# Designing an antibody Fv against Mycena kinesin light chain

The target is kinesin light chain from Mycena, possibly a single domain of it: MHRLGLTYSHLGEYKKAKDLEVMVLERRTTLLGQDHPDTLRAMGNLAATHSELGDFDKAKELEVTVLEKRTKLLGEDHPDTLSAMGNLAATHSEFRDFDKAKELKVQ

The starting Fv, numbered sequentially along its heavy and light chains: VH: DVQLQQSGAELVRPGASVKLSCKASGYTSPIRIIHWVKQTPVHGLEWIGAIDINDGETAYSQKFKGKATKTADKSSSTAYMELRSLTSEDSAVYYCTILRFVEPPRSYWGQGTLVTVSS VL: DIVMTQSPKSMSMSVGERVTLSCKASENVYKYLSWYQQKPEQSPKLLIYGVSSRYTGVPDRFTGSGSATDFTLTLSSVQAEDLADYYCGQYSGSPLTFGAGTKLELK

Structure prediction before any mutation:
């Protein structure tokens, strides 16, 4: 809600959202550390924007980091850890759907 | 064309304080983070902390929280680090650096400031 | 703190030889691993970030690889200008931490 980059994602301006989210992630990583909840949230937001842009490898990389750090810090049953599992699963599903659609277009 | 210019070498007595400076020429960004790194032969490179020149917000390695204080002057684009209660273990080269690893990456290092604490 | 362990401590090489430097992290650092070069009387320079991405201007003979806790910097053909100390660093956890370095010397 306080993130300008998320607002631009809803408006379909994903590249602009990415630029803002990169800056937010850089600052939070430096000042709060990667283990801080706000930094992990910034990673998740950037991952979502990468998925919207079709950059599934970058999205997955961030989502794996978020899932593993939340598992270590909060435990595997914590709601935020379960949310990270869901996000990673969704990115895997989107990658497979993207590949299937691309193969059908080549036909 | 970012350049980090650090203040000159310091020869100081135990118990004194020293204030090091790092001017960041050509560094234009809504976020202007400067890291400080200590280098000694024994311990190698050690991260001290960082500061955003634009608003003065800081982070410190736990090891350096009683030793180092970082400030900044936004108008002169200068970061400062004060080292207090100096001992021989504070003798080192101190670097300021820009380290951004999120794409696009940025890496710029000052020339280093030698601090020698002599009894 | 995440401990970074480099090996070997030093090595002597002839121009044209292949060099492999090792860096091990005390815990998973994901892809948040960097390599630096420091020549005598100079500041460190970034060579590699994100395990394997070359920073601007870094020659192709420098290759980073590895994952999780085990990382490698390879020089495919050492040149005279490559005489330096080489450090790995991690930016997954806070504080940032570095290895003790590997000194590369010519025979």
């Amino acid at each position: 809600m306080h993130r300008l980059g998320l607002t631009y994602s809803h408006l379909g301006e994903y590249k602009k959202a990415k630029d803002l989210e990169v800056m937010v992630l850089e600052r939070r990583t430096t000042l709060l550390g990667q283990d801080h909840p706000d930094t992990l949230r910034a990673m998740g937001n950037l991952a979502a924007t990468h998925s919207e842009l079709g950059d599934f490898d970058k999205a997955k990389e961030l989502e794996v980091t978020v899932l593993e750090k939340r598992t270590k810090l909060l435990g595997e049953d914590h709601p935020d850890t379960l949310s990270a599992m869901g996000n990673l699963a969704a990115t895997h599903s989107e990658f497979r759907d993207f590949d299937k659609a691309k193969e059908l277009k080549v036909q | 064309d970012v350049q980090l210019q650090q203040s000159g070498a310091e020869l100081v007595r135990p118990g004194a304080s020293v204030k090091l400076s790092c001017k960041a020429s050509g560094y234009t960004s809504p976020i202007r983070i400067i890291h400080w790194v200590k280098q000694t032969p024994v311990h190698g490179l050690e991260w001290i902390g960082a500061i955003d020149i634009n608003d003065g917000e800081t982070a410190y390695s736990q090891k350096f929280k009683g030793k180092a204080t970082k400030t900044a002057d936004k108008s002169s684009s200068t970061a400062y680090m004060e080292l207090r209660s100096l001992t021989s273990e504070d003798s080192a080269v101190y670097y300021c650096t820009i380290l951004r690893f999120v794409e696009p990456p940025r890496s710029y290092w000052g020339q280093g400031t030698l601090v020698t604490v002599s009894s | 703190d995440i401990v970074m362990t480099q090996s070997p401590k030093s090595m002597s090489m002839s121009v044209g030889e292949r060099v492999t430097l090792s860096c091990k992290a005390s815990e998973n650092v994901y892809k948040y691993l960097s390599w630096y070069q420091q020549k005598p009387e100079q500041s460190p320079k970034l060579l590699i970030y994100g395990v394997s991405s070359r920073y601007t201007g870094v020659p192709d003979r420098f290759t980073g690889s590895g994952s999780a806790t085990d990382f490698t910097l390879t020089l495919s053909s050492v040149q005279a200008e490559d005489l330096a100390d080489y450090y790995c660093g991690q930016y997954s956890g806070s504080p940032l931490t570095f290895g003790a370095g590997t000194k590369l010397e010519l025979k």

All structures and binding effects here are model predictions, not experimental findings.

## Round 1: light Tyr32Phe

Light Tyr32 packs against target Gln34 and Thr65 and hydrogen-bonds to Thr65. What happens without its hydroxyl?

Predicted affinity is essentially unchanged, and the starting design stays. Phenylalanine loses the hydrogen bond but keeps the packing, while heavy Ile33 and Val102 pick up contacts that may compensate.

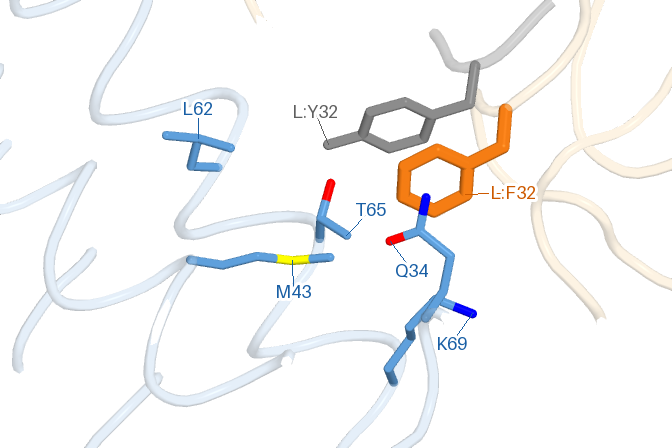
Light Tyr32Phe near target Gln34 and Thr65, with the old side chain gray, the new one orange and target residues blue. Only one of the repeated predictions is pictured each time, with dashes for its possible hydrogen bonds; a bond that most other predictions lack is treated as absent in the text.

## Round 2: heavy Thr58Glu + Val102Thr

Heavy Thr58 grazes target Leu31, and heavy Val102 rests against target Val22 and Glu26. How does a more polar pair fare?

The pair is computed to be unfavorable and is dropped. No reliable pose emerges, so contacts cannot explain the result or single out either mutation.

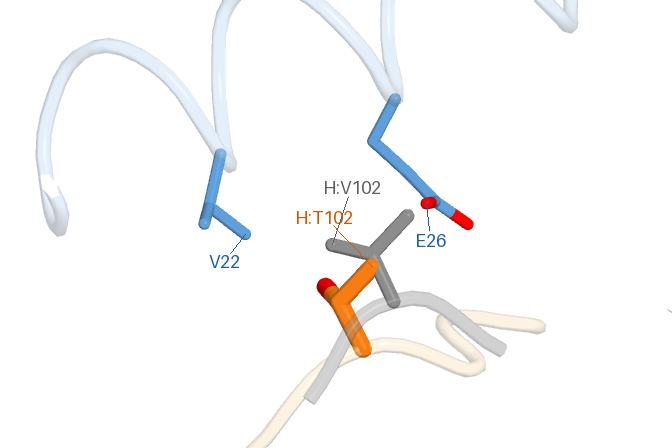
Heavy Val102Thr beside target Val22 and Glu26.

## Round 3: light Tyr30Asn + Ser94Ile

Light Tyr30 lies against target Thr65, Glu68 and Lys69, while light Ser94 brushes target Gly33. What follows from shrinking one and enlarging the other?

This variant is a far poorer predicted binder and is set aside. Its placement is too uncertain to show which change is responsible.

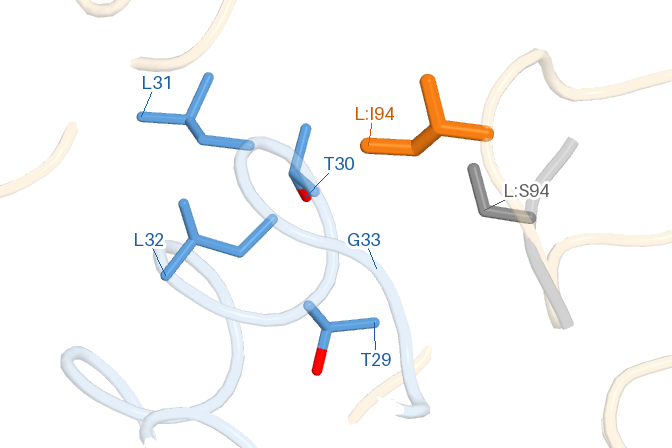
Light Ser94Ile near target residues Thr29 to Gly33.

## Round 4: heavy Val102Leu

Heavy Val102, in CDR-H3, contacts Val22 and Glu26 on a target helix. What does an extra carbon do?

Predicted affinity increases, making this the best design so far. Leucine keeps those contacts and also reaches target Leu25, probably burying more nonpolar surface.

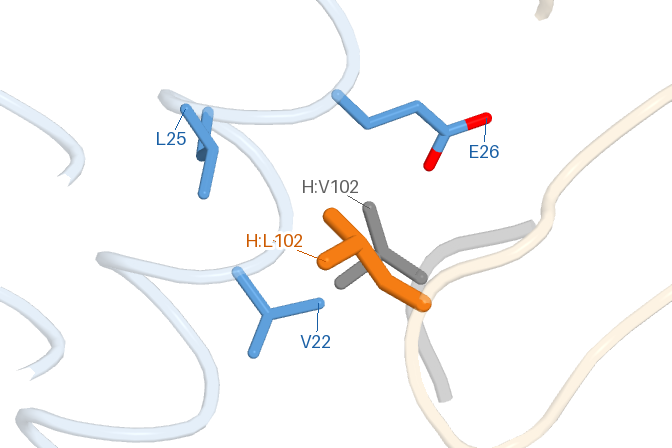
Heavy Val102Leu with target Val22, Leu25 and Glu26.

## Round 5: light Tyr30Leu

In the best design so far, light Tyr30 touches target Glu68 and Lys69. How does an aliphatic side chain compare?

The mutation is computed to be favorable and is carried forward. Leucine packs against target Thr65 and Glu68, giving up Lys69. It may fit the threonine's methyl group and the glutamate's carbon stem better than a long, flat ring does.

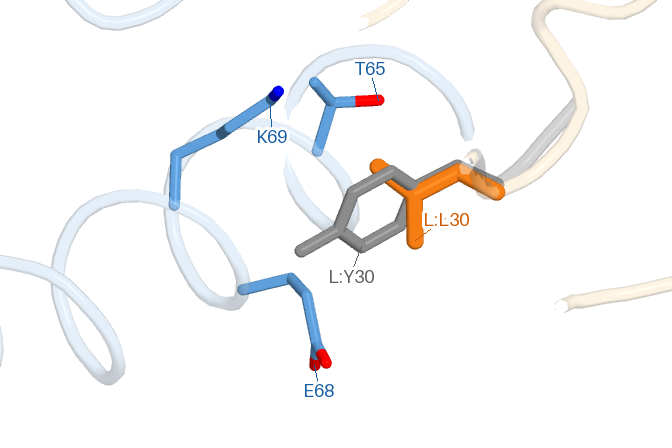
Light Tyr30Leu with target Thr65, Glu68 and Lys69.

## Round 6: heavy Pro105Glu + light Leu96Tyr

Neither heavy Pro105 nor light Leu96 makes lasting contact with the target. Does changing them matter?

The result is a better predicted binder, and both mutations are kept. Heavy Glu105 has no stable contact either, and light Tyr96 only skims target Thr29, Thr30 and Gln34.

Elsewhere, heavy Phe101 gains packing against target Thr29 and a backbone hydrogen bond to Glu26, and heavy Glu57 meets target Leu31. Heavy Ile31 loses target Arg27, and light Tyr32 loses target Gln34. The benefit may come from reseated loops, but this round cannot credit either mutation alone.

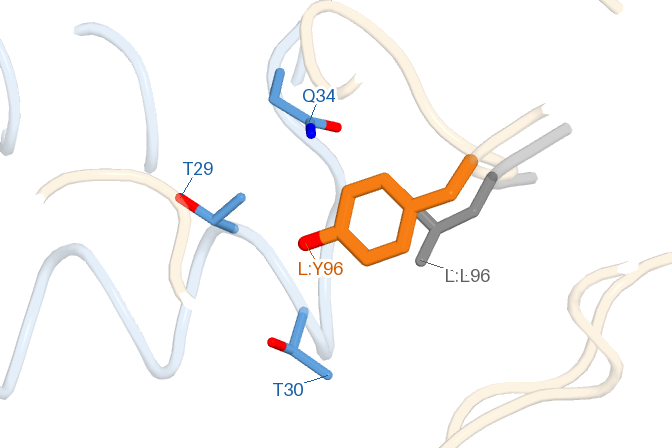
Light Leu96Tyr near target Thr29, Thr30 and Gln34.

## Round 7: light Ser92Leu

Light Ser92 hydrogen-bonds to target Lys69 through both backbone and side chain. What if that side chain becomes nonpolar?

Predicted affinity decreases, so serine stays. Leucine retains the backbone bond and packs against the lysine, which apparently does not make up for the lost hydroxyl bond.

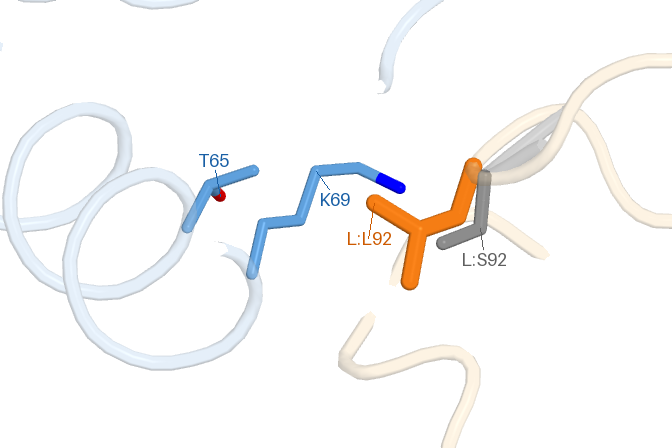
Light Ser92Leu with target Thr65 and Lys69.

## Round 8: light Tyr32Phe + Tyr96Leu

Light Tyr32 packs against and hydrogen-bonds to target Thr65, while light Tyr96 lightly touches target Thr29, Thr30 and Gln34. What does replacing both do?

The combination is computed to be strongly unfavorable and is discarded. Phe32 packs against target Gln34 and Thr65 without the hydrogen bond, and Leu96 has no lasting contact. The pose shifts: despite a new salt bridge from heavy Glu103 to target Lys18, heavy Ile33 loses target Thr30 and heavy Phe101 loses target Thr29. Together, the tyrosines may help position the Fv.

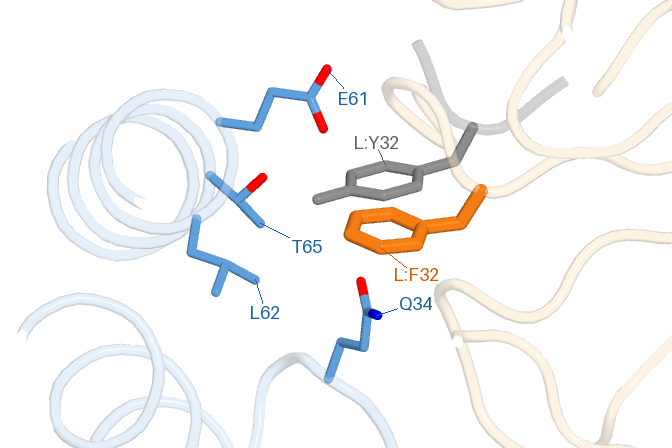
Light Tyr32Phe with target Gln34, Glu61, Leu62 and Thr65.

## Round 9: light Leu30Tyr

Light Leu30 sits against target Thr65 and Glu68. How does the original tyrosine perform in this background?

The reversion is a poorer predicted binder, and leucine remains. Tyrosine again trades target Thr65 for Lys69, supporting the inference that leucine fits this helix better.

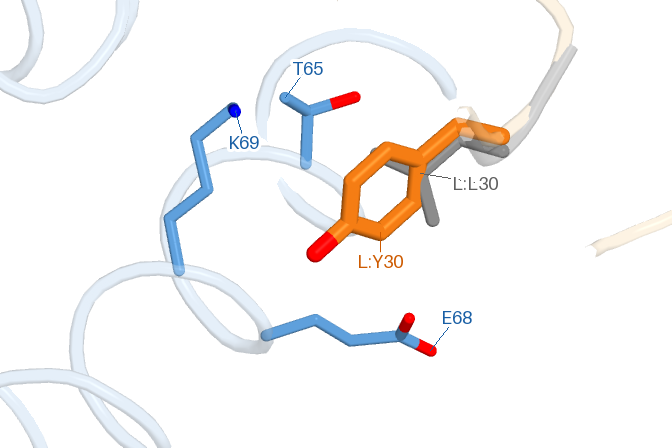
Light Leu30Tyr with target Thr65, Glu68 and Lys69.

## Round 10: heavy Ile33Leu + Phe101Leu

Heavy Ile33 contacts target Arg27 and Thr30. Heavy Phe101 spans target Leu25, Thr29, Gln34 and Met43, with a backbone hydrogen bond to Glu26. What does leucine do at both sites?

Predicted affinity decreases sharply, and neither mutation is kept. Leu33 touches only target Thr30, while Leu101 retains only Thr29 and the backbone bond. Heavy Pro30 and Ile31 lose target Met23, and heavy Arg32 approaches the likewise positive target Arg27. Lost packing and repulsion are plausible causes, though the mutations' shares are unknown.

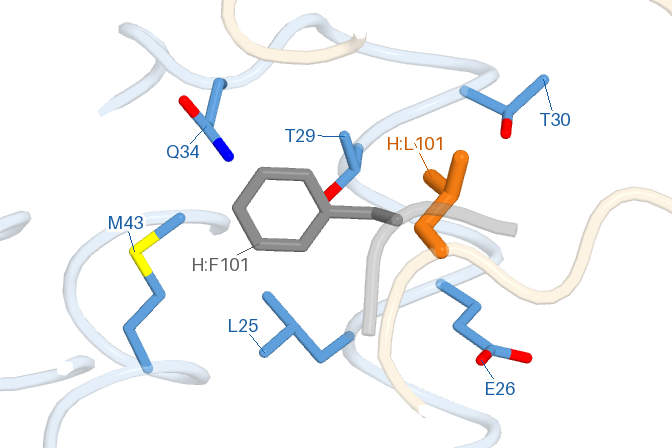
Heavy Phe101Leu with target Leu25, Thr29, Gln34 and Met43.

## Round 11: light Leu30Tyr + Ser92Asp

Light Leu30 packs against target Thr65 and Glu68, and light Ser92 hydrogen-bonds to target Lys69. How does a ring paired with a negative charge fare?

This design is a much poorer predicted binder and is not adopted. Tyr30 moves to target Glu68 and Lys69. Asp92 forms a salt bridge with that lysine in place of serine's hydrogen bonds, and light Ser94 loses its backbone bond to target Gln34. Since Leu30Tyr alone costs less, aspartate probably adds a penalty, perhaps by disturbing CDR-L3.

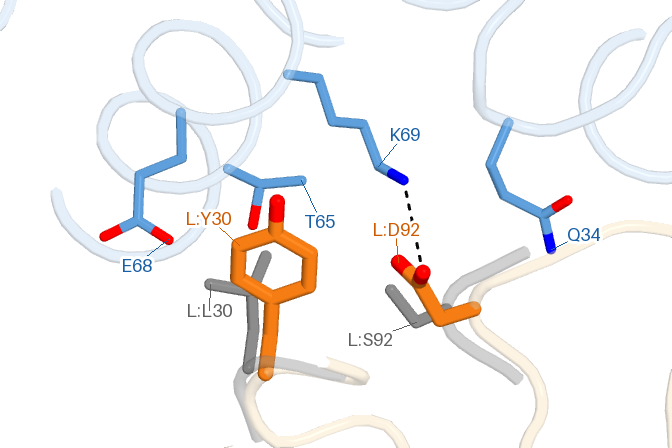
Light Leu30Tyr + Ser92Asp with target Gln34, Thr65, Glu68 and Lys69.

## Round 12: heavy Ile33Trp

Heavy Ile33 nestles against target Arg27 and Thr30. What does a much larger side chain do here?

It is computed to be highly unfavorable, so isoleucine stays. Tryptophan adds target Leu31, and heavy Glu57 gains a salt bridge to target Arg27. However, heavy Pro30 and Ile31 lose target Met23, and heavy Arg32 nears target Arg27. The same disruption accompanies the Leu33 variant, suggesting that isoleucine's shape helps seat CDR-H1.

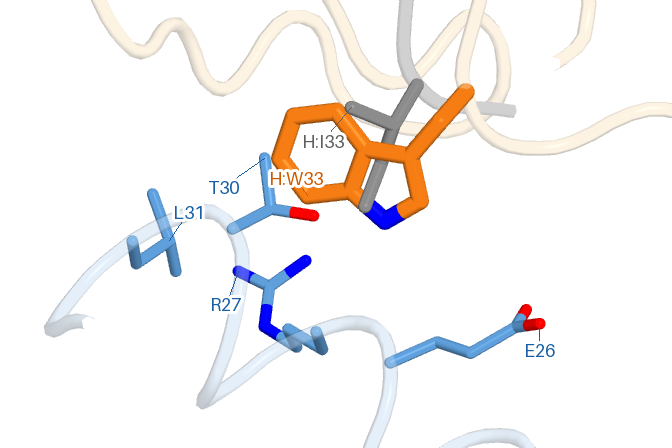
Heavy Ile33Trp with target Arg27, Thr30 and Leu31.

## Round 13: heavy Ile31Leu + Leu102Phe

Heavy Ile31 touches target Met23 and Glu26. Heavy Leu102 contacts target Val22, Leu25, Glu26 and Leu46, and its backbone bonds to Glu26. How do other hydrophobic shapes compare?

Predicted affinity holds about level, and the best design so far stands. Heavy Leu31 adds target Arg27, and Phe102 exchanges target Val22 and Leu46 for Thr29 and Leu62. Heavy Phe101 loses target Gln34 and Met43, so gains and losses may cancel.

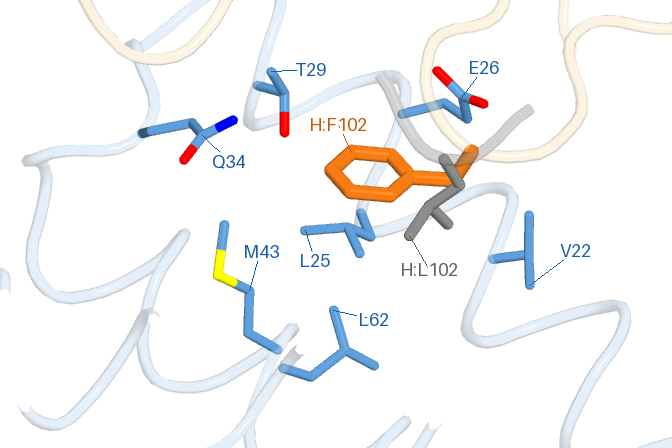
Heavy Leu102Phe with target Val22, Leu25, Glu26, Thr29 and Leu62.

## Round 14: light Tyr32Phe

Light Tyr32 still packs against and hydrogen-bonds to target Thr65. What does removing only its hydroxyl do now?

This time predicted affinity decreases, and tyrosine is retained. Phenylalanine touches target Gln34 and Thr65 without the hydrogen bond. Light Ser94 also loses its bond to target Gln34, and heavy Glu57 leaves target Leu31.

Given round 1, the hydroxyl's value seems to depend on its surroundings. The larger drop in round 8 suggests that light Tyr96 contributes too.

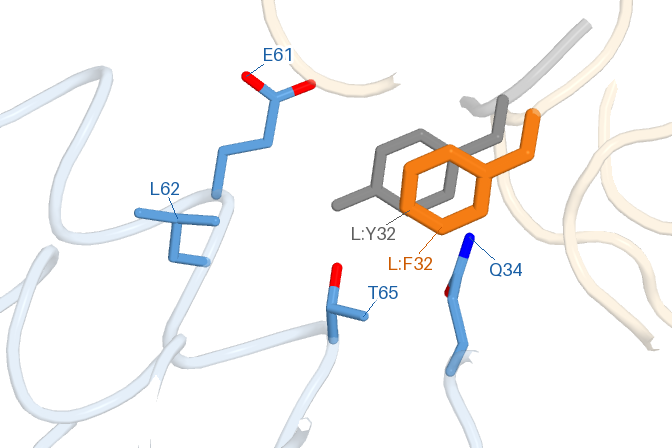
Light Tyr32Phe with target Gln34, Glu61, Leu62 and Thr65.

## Round 15: heavy Leu102Asn

Heavy Leu102 covers target Val22, Leu25, Glu26 and Leu46. How does a polar residue of similar size behave?

Asparagine gives a poorer predicted binder and is rejected. It keeps the backbone bond and its packing against target Leu25 and Glu26, but loses Val22 and Leu46. Neighboring heavy Phe101 loses target Gln34 and Met43. An amide probably suits this largely hydrophobic patch poorly.

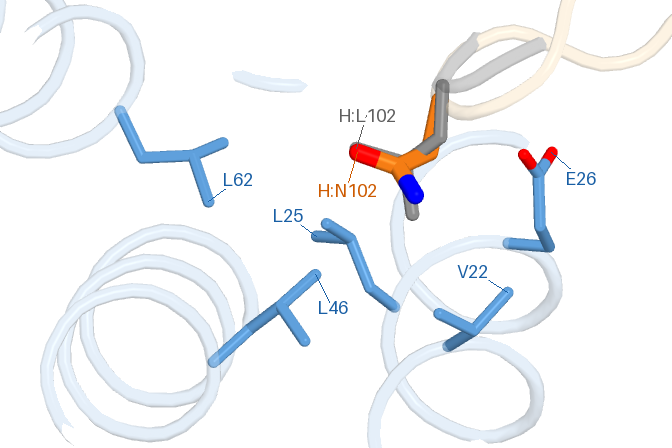
Heavy Leu102Asn with target Val22, Leu25, Glu26 and Leu46.

## The resulting design

The best design overall comes from round 6 and carries heavy Val102Leu + Pro105Glu and light Tyr30Leu + Leu96Tyr. It is a far better predicted binder than the start, with a confidently modelled interface.

Its sequence: VH: DVQLQQSGAELVRPGASVKLSCKASGYTSPIRIIHWVKQTPVHGLEWIGAIDINDGETAYSQKFKGKATKTADKSSSTAYMELRSLTSEDSAVYYCTILRFLEPERSYWGQGTLVTVSS VL: DIVMTQSPKSMSMSVGERVTLSCKASENVLKYLSWYQQKPEQSPKLLIYGVSSRYTGVPDRFTGSGSATDFTLTLSSVQAEDLADYYCGQYSGSPYTFGAGTKLELK

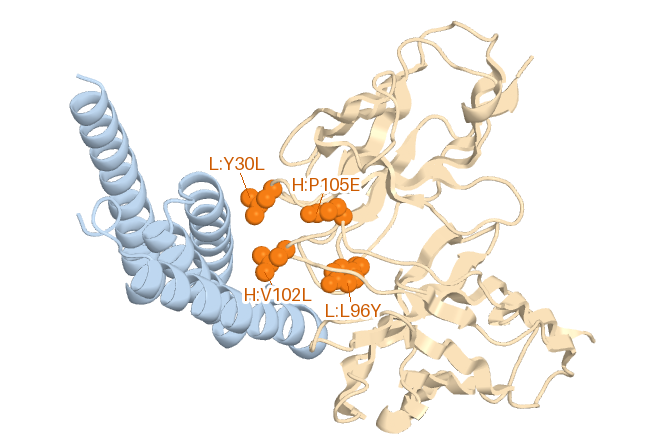
The whole final complex, with the target pale blue, the binder pale orange and side chains that differ from the start as orange spheres.

## What this target wants from a binder

The predictions favor hydrophobic CDR-H3 side chains over the target surface around Val22, Leu25, Thr29, Met43 and Leu46, with backbone hydrogen bonds to Glu26. Leucine at heavy 102 outperforms valine and asparagine, and phenylalanine is tolerated alongside heavy Ile31Leu. Heavy Phe101 packs broadly, though it is never changed alone.

Along the same target helix, the favored design places heavy Pro30 and Ile31 on Met23, and heavy Ile33 on Arg27 and Thr30. Heavy Asp52 and Asp55 form salt bridges with target Arg27, as light Glu27 does with target Lys72, but these pairings are untested.

Near target Thr65 to Lys69, the predictions favor leucine at light 30 and hydroxyl groups from light Tyr32 and Ser92. They also support keeping light Tyr96 near target Thr29, Thr30 and Gln34, while heavy Glu105's own contribution is unresolved.

They argue against bulk at heavy 33, a polar side chain at heavy 102, tyrosine at light 30, and leucine or probably aspartate at light 92. A new contact or salt bridge tends not to improve predicted binding when it displaces contacts already in place.